Designing a nanobody against a PaaI family thioesterase

The target, a PaaI family thioesterase from Pseudomonadota: MLALPEGYVPFHRSGPFLDLVGPLYERLDGDSLLLGLRVEDRHCNRRGFVHGGLLVTLADLVLGYNLVRRGGNGGGITVNLSTDFAGSARPGDWLEARADVQKASGSVAFANCYICVGERRIVRASGIFHIPAPRS

The starting nanobody, numbered sequentially along its chain: QVQLVESGGGLVQAEGSLRLSCLVSGDSIDLALLGWYRQAPGKQREFVARIFNPKYIEYADSVRGRFTISKDNSKKTLYLQMGSLQPEDTAVYYCRLKYRGVYWGQGTQVTVSS

This is the structural model for those sequences.
Amino acid sequence: MLALPEGYVPFHRSGPFLDLVGPLYERLDGDSLLLGLRVEDRHCNRRGFVHGGLLVTLADLVLGYNLVRRGGNGGGITVNLSTDFAGSARPGDWLEARADVQKASGSVAFANCYICVGERRIVRASGIFHIPAPRS
Amino acid sequence: QVQLVESGGGLVQAEGSLRLSCLVSGDSIDLALLGWYRQAPGKQREFVARIFNPKYIEYADSVRGRFTISKDNSKKTLYLQMGSLQPEDTAVYYCRLKYRGVYWGQGTQVTVSS
Repeated sequence: MLALPEGYVPFHRSGPFLDLVGPLYERLDGDSLLLGLRVEDRHCNRRGFVHGGLLVTLADLVLGYNLVRRGGNGGGITVNLSTDFAGSARPGDWLEARADVQKASGSVAFANCYICVGERRIVRASGIFHIPAPRS
Repeated sequence: QVQLVESGGGLVQAEGSLRLSCLVSGDSIDLALLGWYRQAPGKQREFVARIFNPKYIEYADSVRGRFTISKDNSKKTLYLQMGSLQPEDTAVYYCRLKYRGVYWGQGTQVTVSS
């Protein structure tokens, strides 16, 4: 059984889709929320590499939750998510996603992220989110 | 298939103590989030305590300092040591496991008499 990297604990959110793809883990690094996941066979395509759709899911999650944390809003709705696949991962690899919030104002927010295996950056992604008005 | 079986409930006088256990059948619990929840008659189920590892333990404010959660990974068992029990602690106590999904035990009754 592979141990988690130091500082990771179970992700604070749940839901049918998250339970299907998880278990997901989180770590705080200053104001940033990092998401982690151990790649398993079930996350992979027939060639034994992590599915691009899983990587897109992880990117969407890390971007969305960091916008909530930094912007103080209840949540964003994904409008666009652009993903560049620069590498891959295999079962046993630890995926670590980190977001960088570029701008969050009014009804629109912008953020970028990388997904890494160790020092190797395998995904770069950027997202545009709609921030619904707060309900009174 | 994961199954959770609670034990250790019963009737106890106020200021007394009880230790609840939850035996997990199936996979390892090393990387699972385990917890205790409780439901008093006519109320919603509420969080009591949860543990991932010795450095990640959380308690509800109402039980902090009186209850201690722990787990034994080798025995696949979650524990709740309940001290300084009050009538307000009377409830059915449920074990919960989260890993790839959420699983609940059947519950064990704790009744604290004044």

All structures and effects on binding described here are computed, and none is measured in a laboratory.

We begin with Arg100Ile, in the binder's CDR3 loop. The arginine forms a salt bridge with the target's Glu40 and lies against target Arg42, despite their like charges. The mutation is predicted to be very harmful. The model no longer places the binder reliably, perhaps because a short, branched hydrocarbon cannot replace the arginine's reach or polar bonds.

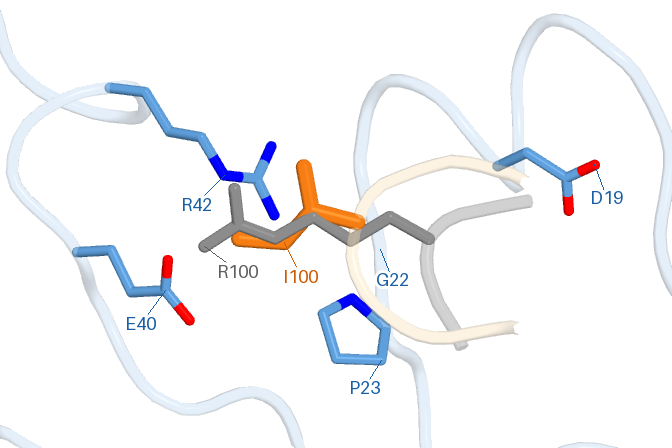
Arg100Ile near target Glu40 and Arg42, with the old side chain in gray, the new one in orange and target residues in blue. Throughout, dashed lines are the polar contacts of just the one model drawn; the text follows the consensus of the predictions, so the two can differ.

Back on the starting design, our template, we try Leu31Glu in CDR1. This leucine rests on the target's Met1 and Leu4, and its backbone hydrogen-bonds to target Tyr25. Predicted affinity decreases sharply, and no dependable binding arrangement emerges. Pressing a charged carboxylate against greasy side chains is probably costly.

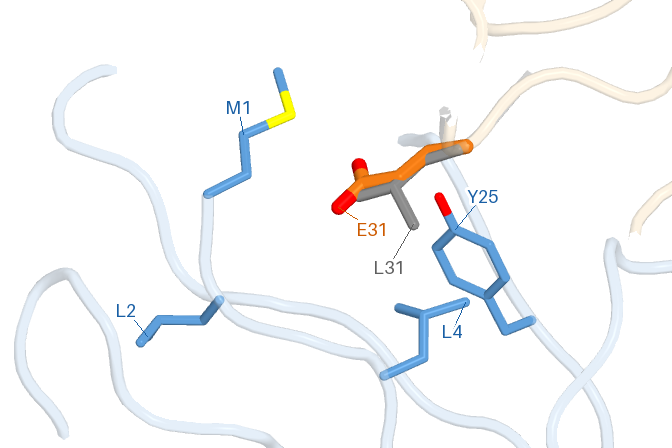
Leu31Glu beside target Met1, Leu4 and Tyr25.

Round three, Arg100Trp, again replaces the binder's partner for target Glu40 and Arg42. The variant is inferior by the score, and its position on the target is uncertain. Tryptophan has bulk, but likely cannot stand in for a flexible, charged hydrogen-bond donor.

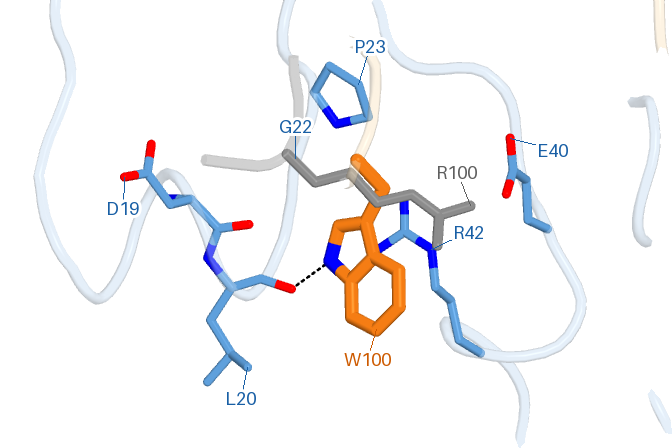
Arg100Trp near target Asp19, Glu40 and Arg42.

Next door is Gly101Arg, at a binder glycine that only grazes Asp19 on a target helix. The mutation is predicted to be harmless but no real help, so the template stays. The arginine finds no lasting partner. Binder Lys98 gains a salt bridge to Asp19 while losing hydrogen bonds to the target backbone at Phe11 and Arg13, and binder Asp30 leaves target Met1. These changes may roughly cancel.

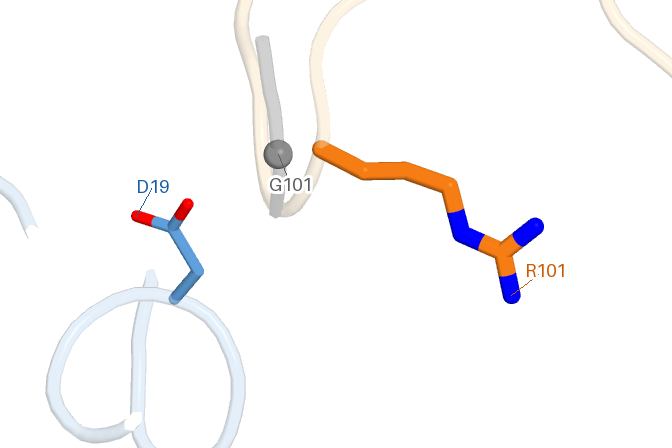
Gly101Arg beside target Asp19.

Now we turn to CDR2 and Phe52Ile. The phenylalanine sits against the target's Leu4, Val9, Pro10 and Tyr25. Predicted affinity is lower, and the model cannot settle on a placement. Isoleucine is also hydrophobic, so what is missing may be the ring's broad, flat face.

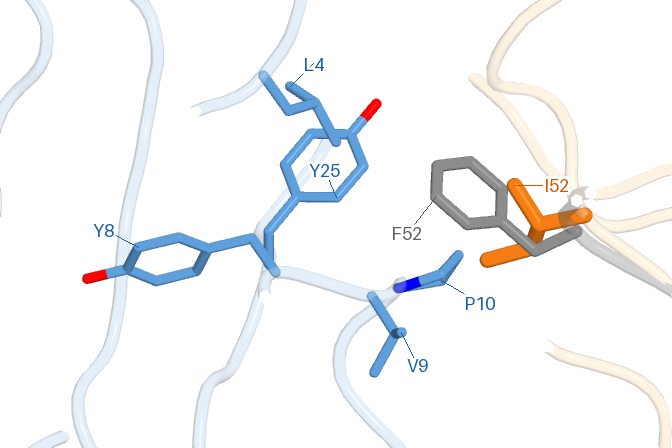
Phe52Ile, laid onto the earlier design's pose, among target Leu4, Val9, Pro10 and Tyr25.

Round six combines Leu31Ile, Leu33Ile and Arg100Leu. In the template, Leu31 touches target Met1, Leu4 and Tyr25, Leu33 touches target Pro10, and Arg100 pairs with target Glu40. The combination is far inferior by the score, with no trustworthy complex. Losing the arginine is a plausible cause, given the earlier rounds, but we cannot separate the three effects.

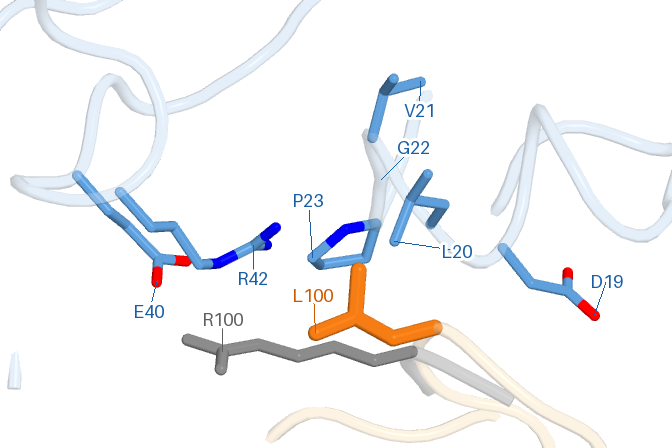
Arg100Leu, laid onto the earlier design's pose, near target Glu40 and Arg42.

With Gly101Tyr we revisit the glycine that skims target Asp19. Predicted affinity increases, and this variant becomes the template. The tyrosine packs against Asp19, and binder Arg100 gains hydrogen bonds to the target backbone at Asp19 and Leu20. Lys98 and Asp30 change contacts just as they did with Gly101Arg, so the advantage more likely comes from the ring's packing and Arg100's new bonds.

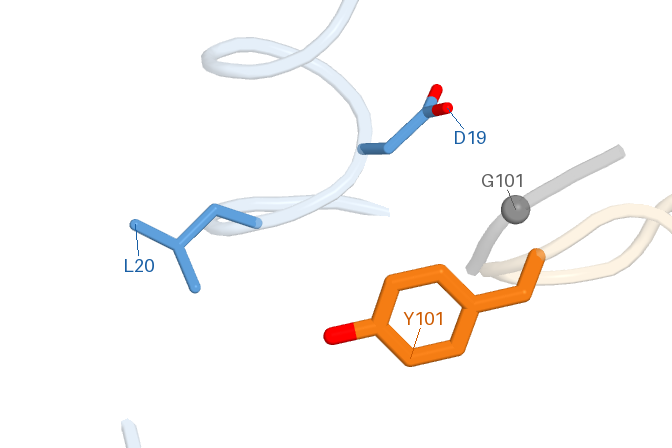
Gly101Tyr beside target Asp19 and Leu20.

Next comes Tyr99Gly, at a CDR3 tyrosine that leans on the target's Pro23. Predicted affinity is much lower, and the binder's placement becomes unreliable. In this template the ring may be an important support, and glycine may also loosen the loop.

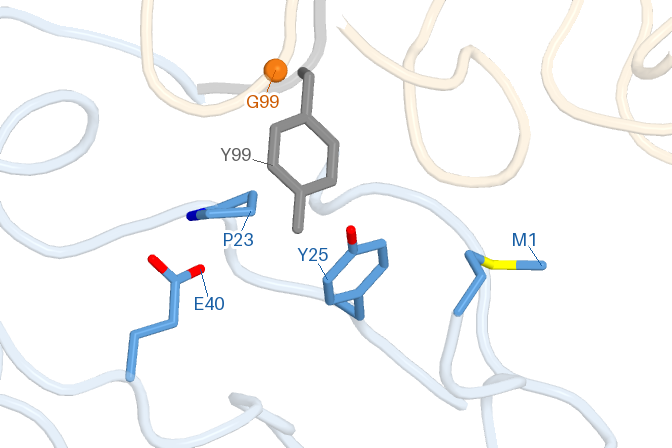
Tyr99Gly near target Pro23 and Tyr25.

Round nine brings Glu58Gln, Lys98Gln and Tyr101Arg together. Glu58, in CDR2, has no regular target partner, while Lys98 forms the salt bridge to target Asp19 and Tyr101 packs on that same residue. The set is predicted to be very harmful, and yields no convincing complex. Disturbing both contacts with Asp19 could explain this, though no single mutation can be blamed.

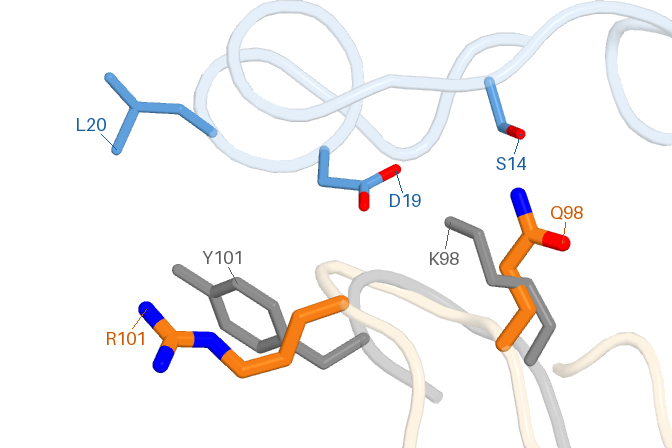
Lys98Gln and Tyr101Arg near target Ser14, Asp19 and Leu20.

Then we try Tyr101Trp, enlarging the ring that lies on target Asp19. Predicted affinity decreases. The tryptophan keeps no steady hold on the target, and binder Arg100 loses its bond to the Asp19 backbone, although binder Leu31 gains packing on target Tyr25. The site seems to suit tyrosine's particular shape more than sheer size.

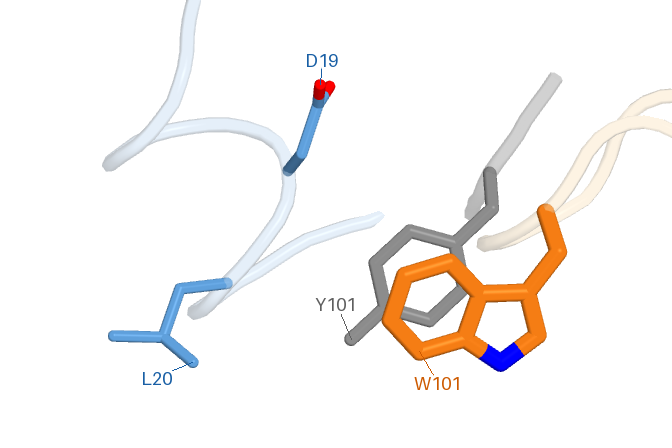
Tyr101Trp beside target Asp19 and Leu20.

Round eleven makes Tyr56Trp, Arg100Gly and Tyr101Ile. Tyr56, in CDR2, touches target Val9, and Tyr101 covers target Asp19. Arg100 bonds to the backbone of Asp19 and Leu20 and lies along target Gly22, Pro23 and Arg42. By the score, this variant is far inferior. Trp56 still reaches Val9, and binder Tyr99 picks up target Glu40, but Gly100 and Ile101 merely brush the surface. The weakened CDR3 grip is the likeliest explanation, although the mutations come as a group.

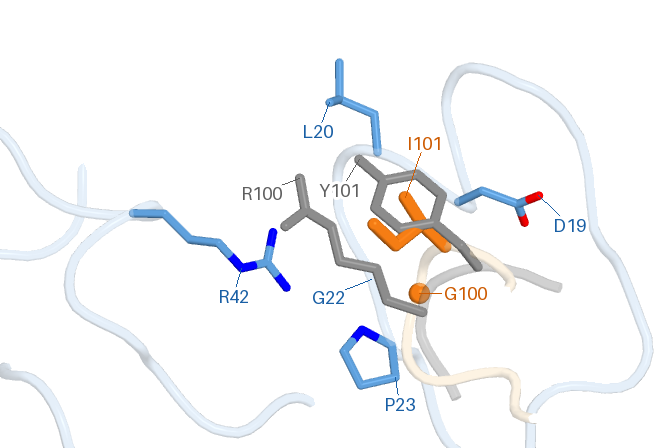
Arg100Gly and Tyr101Ile near target Asp19, Leu20, Gly22, Pro23 and Arg42.

Now we exchange aromatic rings with Phe52Trp, Tyr56Phe and Tyr99Trp. The original residues touch, respectively, the target's hydrophobic patch around Pro10, its Val9 and its Pro23. Predicted affinity decreases steeply, and the model loses confidence in where the binder sits. Larger rings may not fit, or the lost hydroxyls may matter; this round cannot tell us which.

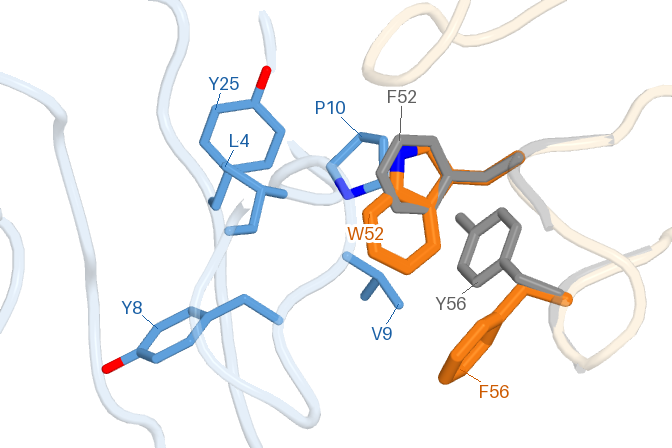
Phe52Trp and Tyr56Phe, laid onto the earlier design's pose, near target Val9, Pro10 and Tyr25.

Here is Leu31Ile on its own, at the leucine that meets target Met1 and Leu4 and bonds through its backbone to Tyr25. The mutation is predicted to be harmful. Isoleucine keeps all those contacts, so they do not explain the result. Branching nearer the backbone might strain the loop.

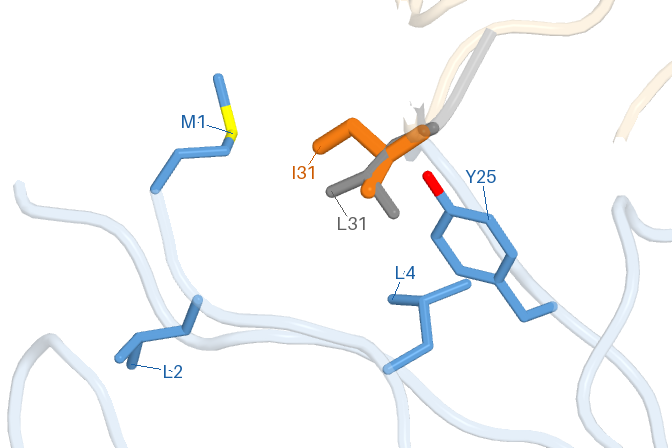
Leu31Ile beside target Met1, Leu4 and Tyr25.

We also take Glu58Gln alone, at the CDR2 glutamate with no persistent target contact. It is predicted to be helpful, and joins Tyr101 in the template. The glutamine finds no partner either, so contacts offer no explanation. Removing a negative charge might ease longer-range repulsion, but that is conjecture. In hindsight, suspicion for round nine falls more heavily on its other two mutations.

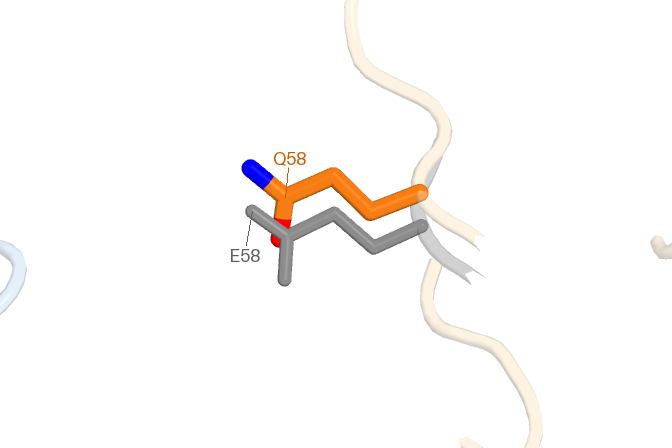
Glu58Gln, with no target residue close enough to be drawn.

Round fifteen combines Lys55Arg in CDR2 with Tyr99Gly and Val102Ala in CDR3. Neither Lys55 nor Val102 holds the target steadily, while Tyr99 rests on target Pro23. Predicted affinity is higher, and all three enter the template.

The binder shifts on the target. Arg55 remains without a partner, Gly99 grazes target Pro10, and Ala102 grazes target Ser14. Binder Leu33 and Arg50 now pack on target His12, and Tyr56 hydrogen-bonds to Glu26 on a target strand. In exchange, Leu31 and Phe52 leave target Leu4, and Leu31 loses its bond to Tyr25. Remember that Tyr99Gly alone was predicted to be very harmful in an earlier template. The new arrangement may make that ring dispensable, but we can credit only the combination.

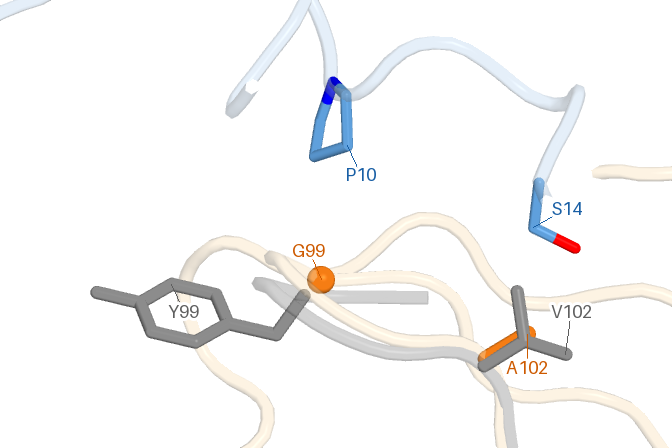
Tyr99Gly and Val102Ala near target Pro10 and Ser14, with the old binder laid onto the new pose.

Next is Lys98Phe. In the shifted arrangement, this lysine hydrogen-bonds to the backbone of target Phe11 and packs against Phe11 and Ser14. Predicted affinity is far lower, and no reliable placement survives. A rigid ring cannot donate that hydrogen bond and probably crowds the target's loop.

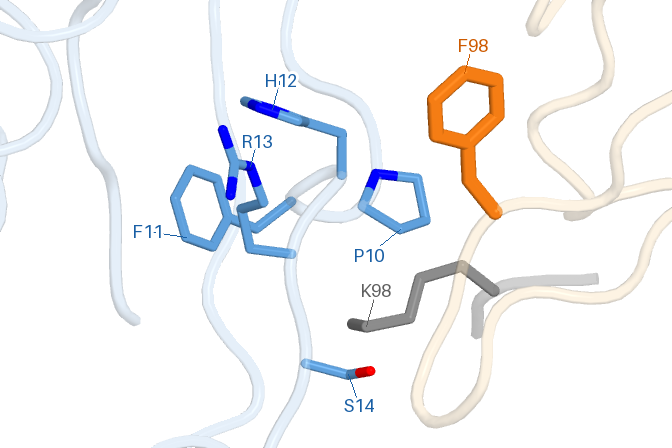
Lys98Phe beside target Phe11, His12 and Ser14.

The best design overall is therefore the template from round fifteen, carrying Lys55Arg, Glu58Gln, Tyr99Gly, Gly101Tyr and Val102Ala. Its interface is modelled confidently, and its predicted affinity is much higher than at the start.

Its sequence is: QVQLVESGGGLVQAEGSLRLSCLVSGDSIDLALLGWYRQAPGKQREFVARIFNPRYIQYADSVRGRFTISKDNSKKTLYLQMGSLQPEDTAVYYCRLKGRYAYWGQGTQVTVSS

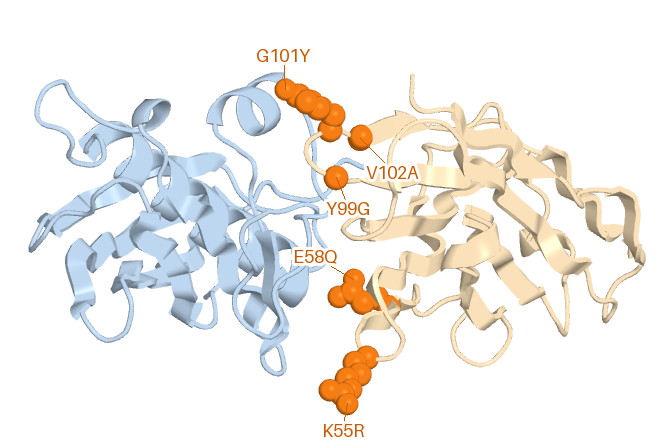
The final complex, with the target in pale blue, the binder in pale orange and side chains that differ from the start as orange spheres.

So what does this target want? The predictions favor long, polar, positively charged side chains in the binder's CDR3. Arg96 hydrogen-bonds to the target's His12 backbone and Ser14, Lys98 to the Phe11 backbone, and Arg100 to the backbone of Asp19 and Gly22, in spite of nearby target Arg42. Beside them, tyrosine is the favored residue of those tried at position 101, where it packs on Asp19.

The rest is largely close packing. Binder Phe52 covers target Val9 and Pro10, Leu33 spans Pro10 and His12, and Arg50 also lies against His12. Binder Tyr56 touches Val9 and Leu28 and hydrogen-bonds to Glu26. At binder position 58, neutral glutamine is favored over glutamate and ends up against target Leu28.

The predictions argue against hydrophobic replacements for Lys98 or Arg100, isoleucine at 52 and tryptophan at 101. They also disfavor glutamate or isoleucine at 31, at least in the earlier arrangement. Glycine at 99 is favored only as part of the shifted design, so judge it together with the mutations that accompany it.